Minibinder against an anti-sigma factor antagonist: working through the mutants by contact

The residue that gives this site its character is a glycine, sitting in a short loop between two target helices. With no side chain of its own, it leaves the surface open where a binder can come close. Greasy residues lie on both sides of it, and charged ones ring the edge. The target is an anti-sigma factor antagonist from a Chloroflexota bacterium, a type of protein that binds an anti-sigma factor and so helps free the sigma factor.

Target sequence: MKREMRGTMEPEIRIIAPQGRLDAAGAQPLEVELKQRIAAGETRLIVDFQETRYIGSNGLRVLLAALKQAQEQGGALKLCGLIARLKEIFVMAGFDRVFEIFETREDAEKSFRN

Starting binder, a 65-residue minibinder of three helices: MSSSEEDEEIYYAARIFAALSSARKRPKSGEELLEAYLKVFEKLLENAEDEEEIDKAFYEYFEEQ

The glycine is G94. Around it are the target's nonpolar L60, L64, I89, M92, A93, F95 and V98, and the charged R61, K68, R85, E88, D96 and R97. In the starting model, binder helix 2 lies along L64 and V98 with L34, Y37, L38 and F41, while helix 3 covers I89 and M92 with F58 and F62. Binder D55 hydrogen-bonds to target S57, and R24, from helix 1, sits against G94.

Every structure and every binding outcome here comes from a prediction model; nothing was measured at the bench. "The reference" means the best design so far, and each mutant is compared with it.

1. The first mutant has a single edit on binder helix 2, F41→S. Predicted binding is strongly reduced, and the starting design stays the reference. In the reference, F41 packs against target S57, L60, L64 and F95. The model finds no trustworthy placement for the mutant, so there are no new contacts to read. The likely reason is that serine is small and polar, and cannot fill a greasy spot that a phenylalanine ring covers.

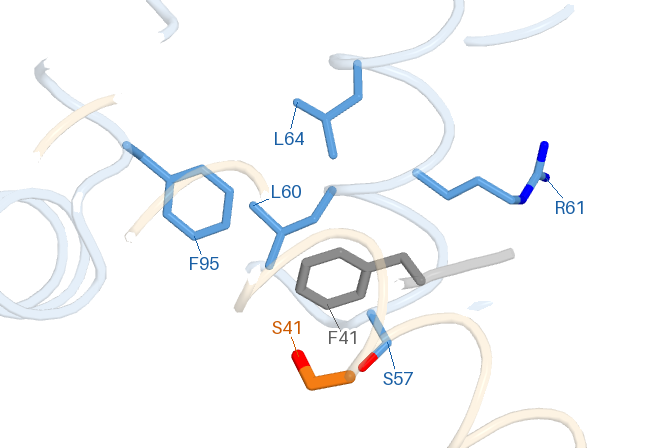
F41→S on the binder, laid onto the earlier pose, with the old side chain in gray, the new one in orange and target residues S57, L60, R61, L64 and F95 in blue. Throughout, dashed lines are the polar contacts of just the one model drawn; the text goes by what most predictions agree on, which may be fewer bonds.

2. This mutant combines F41→K with E63→Q on helix 3. It is strongly disfavored by the calculation, and the reference is kept. Position 41 faces the same nonpolar patch as before, and E63 pairs with target R85 in a salt bridge. Again the modelled complex is too uncertain to show replacement contacts. A charged lysine is probably a poor match for L60, L64 and F95, though the loss of the negative charge at 63 may also contribute.

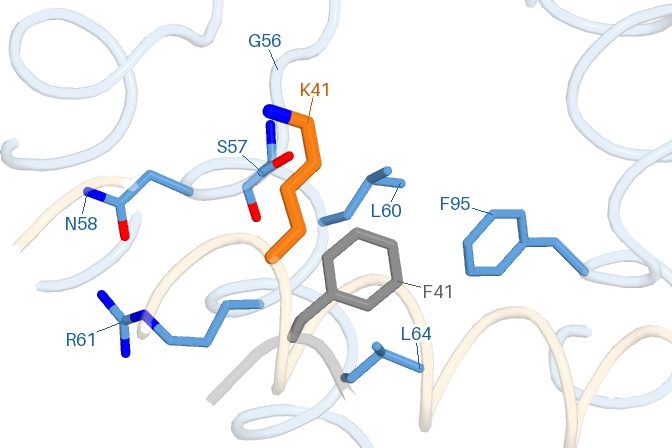
F41→K laid onto the earlier pose, with target residues G56, S57, N58, L60, R61, L64 and F95.

3. Here both edits are on helix 3: D55→P and F62→Y. Predicted affinity is much lower, so neither edit is carried forward. D55 hydrogen-bonds to both the backbone and the side chain of target S57, while F62 packs on I89, M92 and A93. No reliable pose emerges for the mutant. Proline's side chain cannot form D55's hydrogen bonds, which is a plausible cause, but the pair does not reveal how much F62→Y matters.

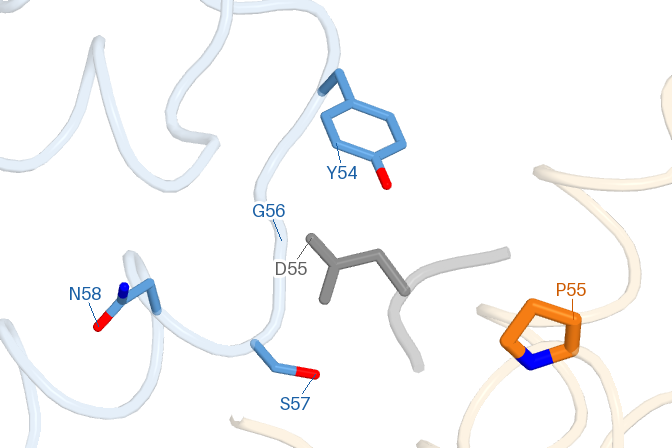
D55→P laid onto the earlier pose, with target residues Y54, G56, S57 and N58.

4. The next mutant makes two conservative-looking changes, F41→Y and D55→E. Predicted binding is reduced, though less drastically than in the mutants above, and the reference stands. Tyrosine keeps the aromatic ring at 41 but adds a hydroxyl; glutamate keeps the charge at 55 on a longer side chain. The binding pose is once more unresolved. Perhaps the hydroxyl is unwelcome beside L60 and L64, or the longer acid no longer suits S57; the two cannot be separated.

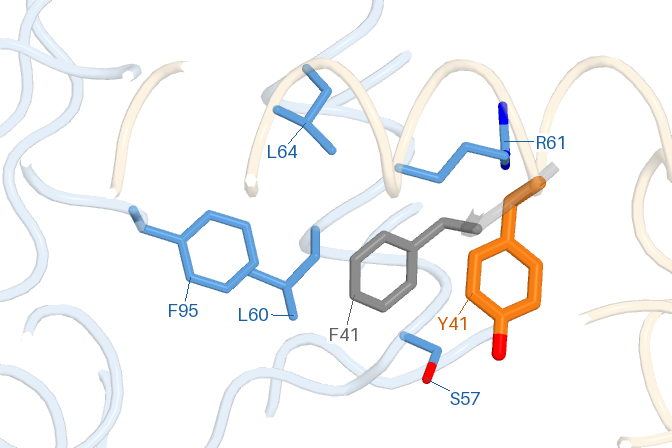
F41→Y laid onto the earlier pose, with target residues S57, L60, R61, L64 and F95.

5. Three edits arrive together: L20→M on helix 1, E31→R on helix 2 and F62→V on helix 3. Predicted binding is improved, and all three join the reference. V62 still packs on target I89, M92 and A93, so a smaller nonpolar side chain appears to be enough there. M20 has no lasting contact, and R31 only grazes Q71. R24 gains packing on A93, while Y59 loses I55 and E63 loses its R85 salt bridge. The contacts alone do not explain the gain.

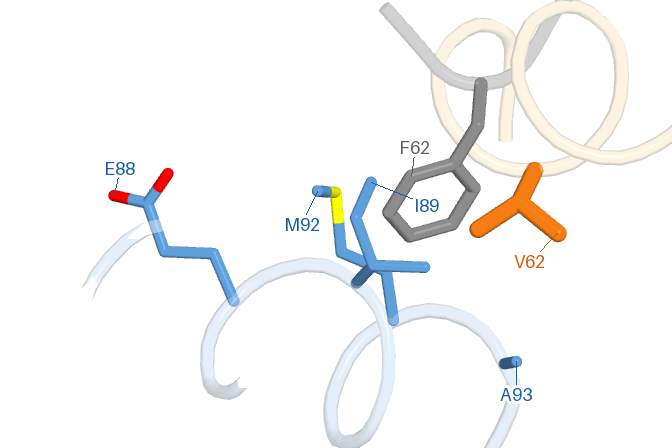
F62→V with target residues E88, I89, M92 and A93.

6. This mutant carries A14→K, E35→D, F58→M and E63→D. It is predicted to stabilize the complex, and the new reference includes all four. K14 does not contact the target. D35 keeps the salt bridge to K68. M58 trades A93 and F95 for G56 and M92 while holding L60 and I89, and D63 pairs with R85 although E88, also negative, is close by. R24 now hydrogen-bonds to the backbone of V91. Methionine's flexible, nonpolar chain may suit this patch, but the edits are not tested separately.

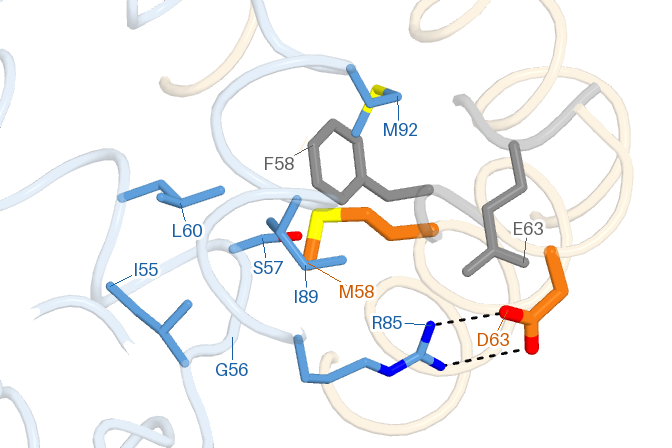
F58→M and E63→D with target residues I55, G56, S57, L60, R85, I89 and M92.

7. Two edits follow, Y37→L on helix 2 and E51→V on helix 3. The pair is favored by the calculation and is carried forward. L37 keeps its packing on target L64, F95 and V98 but gives up A93 and G94. Position 51 only brushes N58, before and after. A plausible reading is that a purely nonpolar side chain fits the L64 and V98 surface better than tyrosine with its polar hydroxyl, though E51→V could share the credit.

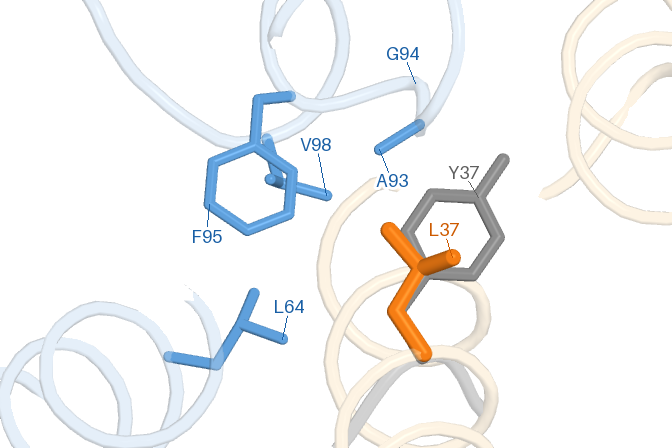
Y37→L with target residues L64, A93, G94, F95 and V98.

8. The edits are A23→D on helix 1 and L34→Y on helix 2. Together they are predicted to destabilize the complex severely, and the reference is unchanged. Y34 keeps L67 and K68, adds V98 and a hydrogen bond to the K68 backbone, but loses L64. D23 stays at the margin of R97. Elsewhere, R24 loses its packing on G94, its salt bridge with D96 and its backbone hydrogen bond to R97. The bulkier tyrosine may shift the binder enough to cost those contacts, which its own new ones do not repay.

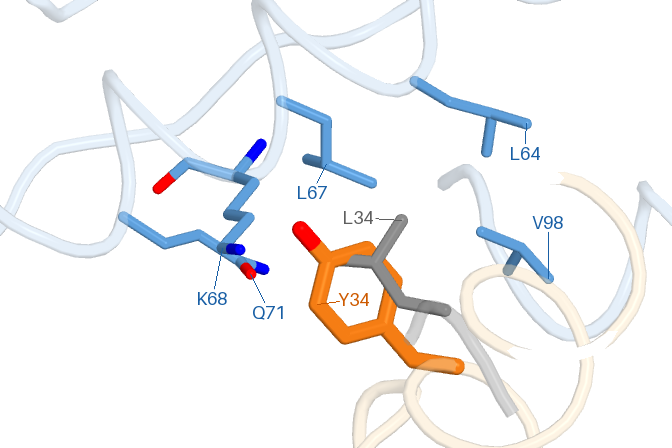
L34→Y with target residues L64, L67, K68, Q71 and V98.

9. Now R24→Y, V51→D and D63→Y are combined. Predicted affinity is far lower, and none of the three is kept. In the reference, R24 hydrogen-bonds to the V91 backbone, packs on V91 and G94, and forms a salt bridge with D96. Y24 retains only G94. D51 does gain a hydrogen bond to N58, and Y63 removes a negative charge from beside E88, yet the result is still poor. The loss of arginine's positive charge next to D96 is a likely contributor.

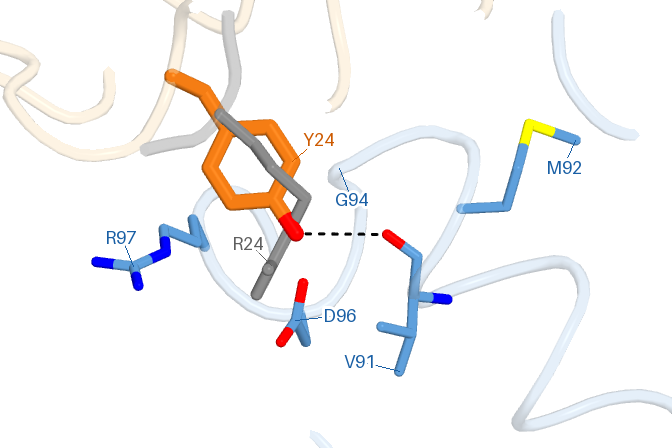
R24→Y with target residues V91, M92, G94, D96 and R97.

10. This mutant has neighboring edits on helix 1, M20→I and S21→K. Predicted binding is essentially unchanged, so the reference stays as it was. I20 moves from a marginal touch on target M92 to real packing on A93, while K21 has no steady contact. L37 regains G94, but R24 loses the D96 salt bridge and the R97 backbone hydrogen bond. Gains and losses may simply offset each other.

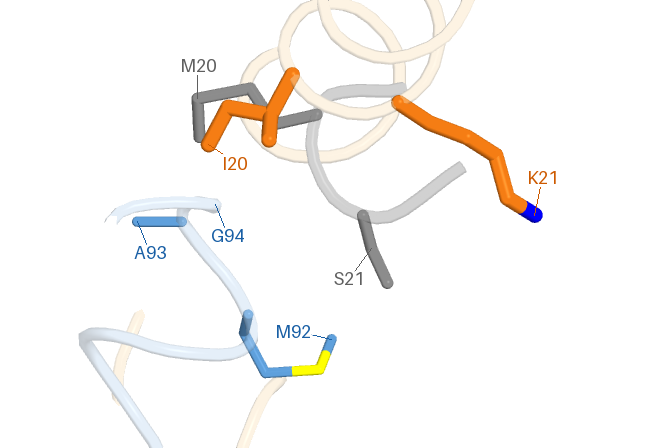
M20→I and S21→K with target residues M92, A93 and G94.

11. A single edit on helix 2, L45→F, is tested alone. Predicted binding is reduced, and L45 remains in the reference. F45 packs on the same target residues as leucine did: S57, N58 and R61. The losses are elsewhere, as R24 drops its D96 salt bridge and E42 its packing on R61. The larger ring may push its surroundings slightly out of place, but the contacts at position 45 itself do not account for the drop.

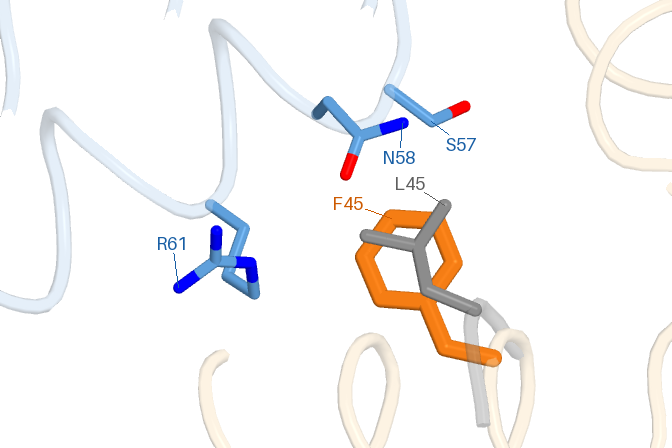
L45→F with target residues S57, N58 and R61.

12. K25→A on helix 1 is paired with L34→F on helix 2. The combination is predicted to diminish binding greatly, and the reference is retained. F34 keeps L64, L67 and K68 and even adds V98, so its own contacts look healthy. However, the salt bridges R24 to D96 and D35 to K68 both disappear, and L37 loses V98. K25 only grazed R97 to begin with. As with tyrosine, extra bulk at 34 may disturb neighboring contacts.

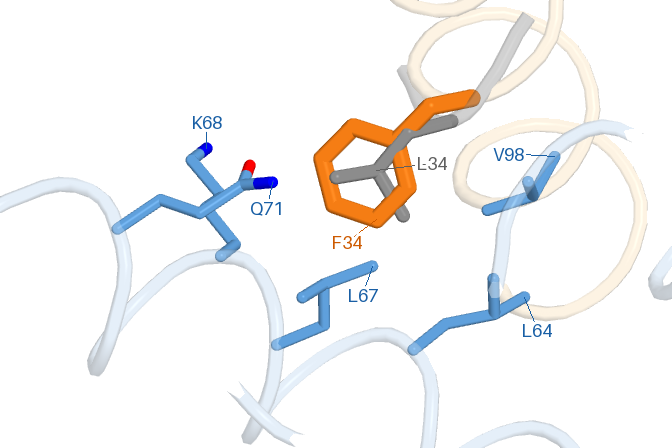
L34→F with target residues L64, L67, K68, Q71 and V98.

13. Four edits come at once: S21→M, L34→M, L38→M and L45→Q. The mutant is disfavored by the calculation, and the reference does not change. M21 gains packing on M92, M34 adds V98, and M38 matches leucine on L64 and A65. Q45 hydrogen-bonds to R61 but no longer packs on S57 or N58. The salt bridges from R24 and D35 are lost as well. Replacing a nonpolar leucine with polar glutamine at 45 is one possible cause among four.

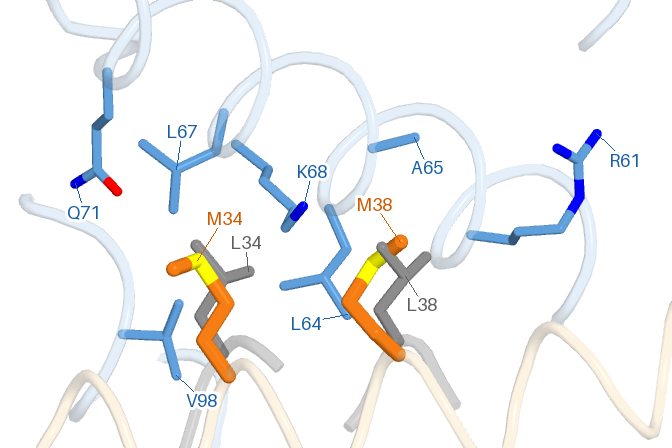
L34→M and L38→M with target residues R61, L64, A65, L67, K68, Q71 and V98.

14. M20→I returns, this time with G30→P near the start of helix 2. The pair is predicted to boost binding, and both edits enter the reference. I20 again packs on A93, and P30 makes only passing contact with R97 and V98. L34 gains V98, while L37 trades V98 for G94. Since M20→I with S21→K changed nothing, G30→P may matter here, perhaps because proline is more rigid than glycine; the absence of S21→K is another possibility.

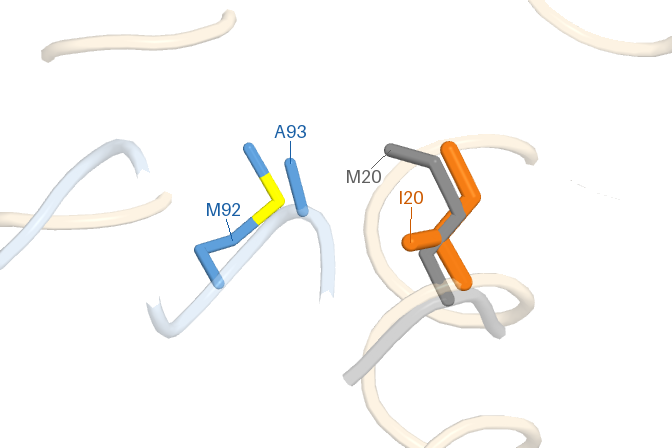
M20→I with target residues M92 and A93.

15. One edit on helix 2, V40→L, stands alone. Predicted binding is improved, and L40 is carried forward. Neither valine nor leucine touches the target at this position, so the effect must be indirect. I20 gains M92 and L37 regains V98, while F17 loses M92 and M58 loses I89. Leucine's larger nonpolar side chain may help the binder's own packing, but the target contacts cannot confirm that.

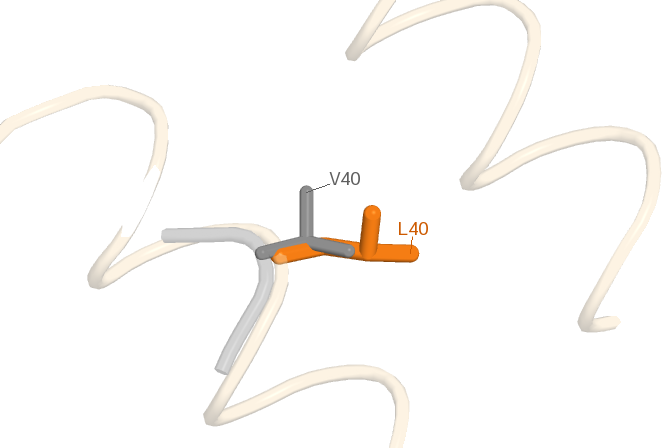
V40→L, where no target residue is close enough to be drawn.

16. I10→Q and R24→Q are both on helix 1. Predicted affinity is lower, and the reference holds. Q24 keeps the backbone hydrogen bond to R97 and adds a side-chain one, but loses the V91 backbone hydrogen bond, the packing on G94 and the salt bridge with D96. Position 10 has no steady target contact either way. Glutamine is polar but uncharged, so it cannot replace arginine's pairing with D96, which probably hurts.

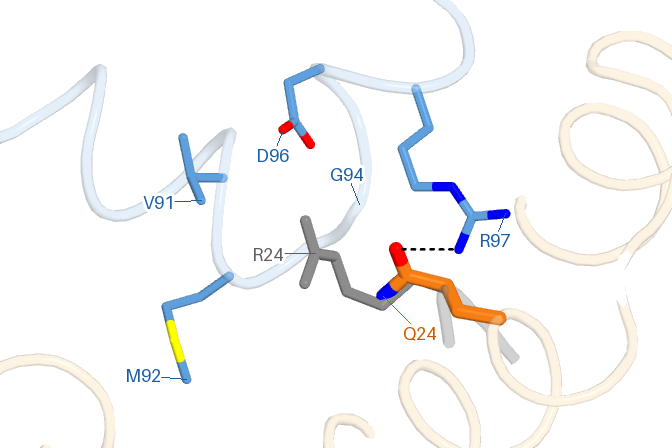
R24→Q with target residues V91, M92, G94, D96 and R97.

17. This mutant joins I20→N, R26→L, P30→D and L37→F. Predicted binding is sharply reduced, and no edit is kept. In the reference, I20 packs on M92 and A93, and L37 on L64, G94 and V98. The model gives no dependable pose for the mutant. Polar asparagine is a doubtful partner for M92 and A93, but with four changes the blame cannot be assigned.

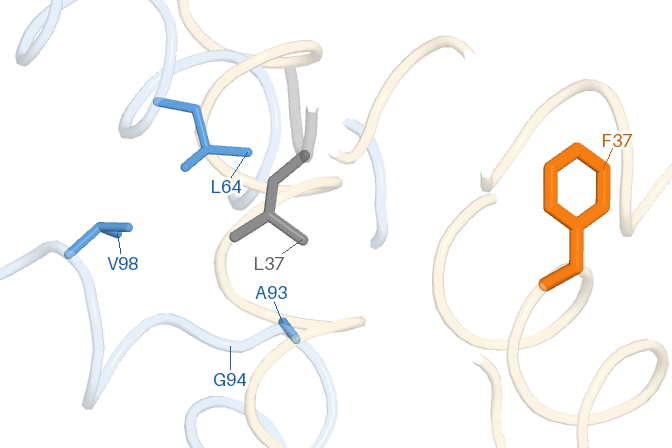
L37→F laid onto the earlier pose, with target residues L64, A93, G94 and V98.

The best design is therefore the one reached with V40→L. Relative to the start it carries A14→K, L20→I, G30→P, E31→R, E35→D, Y37→L, V40→L, E51→V, F58→M, F62→V and E63→D, and its predicted binding is far better.

Final binder sequence: MSSSEEDEEIYYAKRIFAAISSARKRPKSPRELLDALLKLFEKLLENAEDVEEIDKAMYEYVDEQ

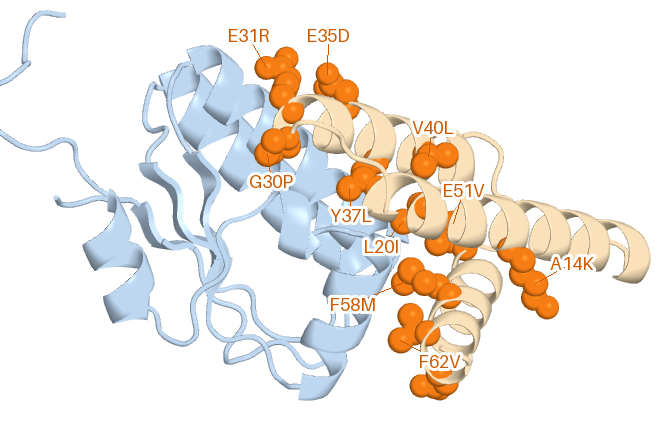
The whole final complex, with the target in pale blue, the binder in pale orange and the side chains that differ from the start as orange spheres.

What does this target want from a binder? The predictions favor a nonpolar helix 2 against L60, L64 and V98. Phenylalanine at 41 is the clearest case: serine alone is much worse, and lysine and tyrosine also fail, though in company. Leucine is the best choice seen at 34 and 45. Phenylalanine at 45 is worse by itself, while the alternatives at 34 were only tested alongside other edits. Leucine at 37 arrives in an improved pair.

On helix 3, modest nonpolar side chains, M58 and V62, serve the surface around I89 and M92, and I20 on helix 1 adds to it at M92 and A93. Aspartate at 55 holds S57, and neither proline nor glutamate replaces it successfully, with the caveat that both came with a second edit.

Charge belongs at the rim. Arginine at 24 reaches the V91 backbone and D96 beside G94, and both substitutes tried there sit in weaker mutants. An acid at 35 meets K68, and one at 63 can meet R85, although E88 is close enough to make that spot less comfortable.

The things to avoid are polar or charged groups facing the L60 and L64 patch, extra bulk at 34 or 45, and the loss of R24's charge. Contacts are also an incomplete guide: L45→F keeps its own and is still predicted to be worse, while V40→L touches nothing on the target and is predicted to be better.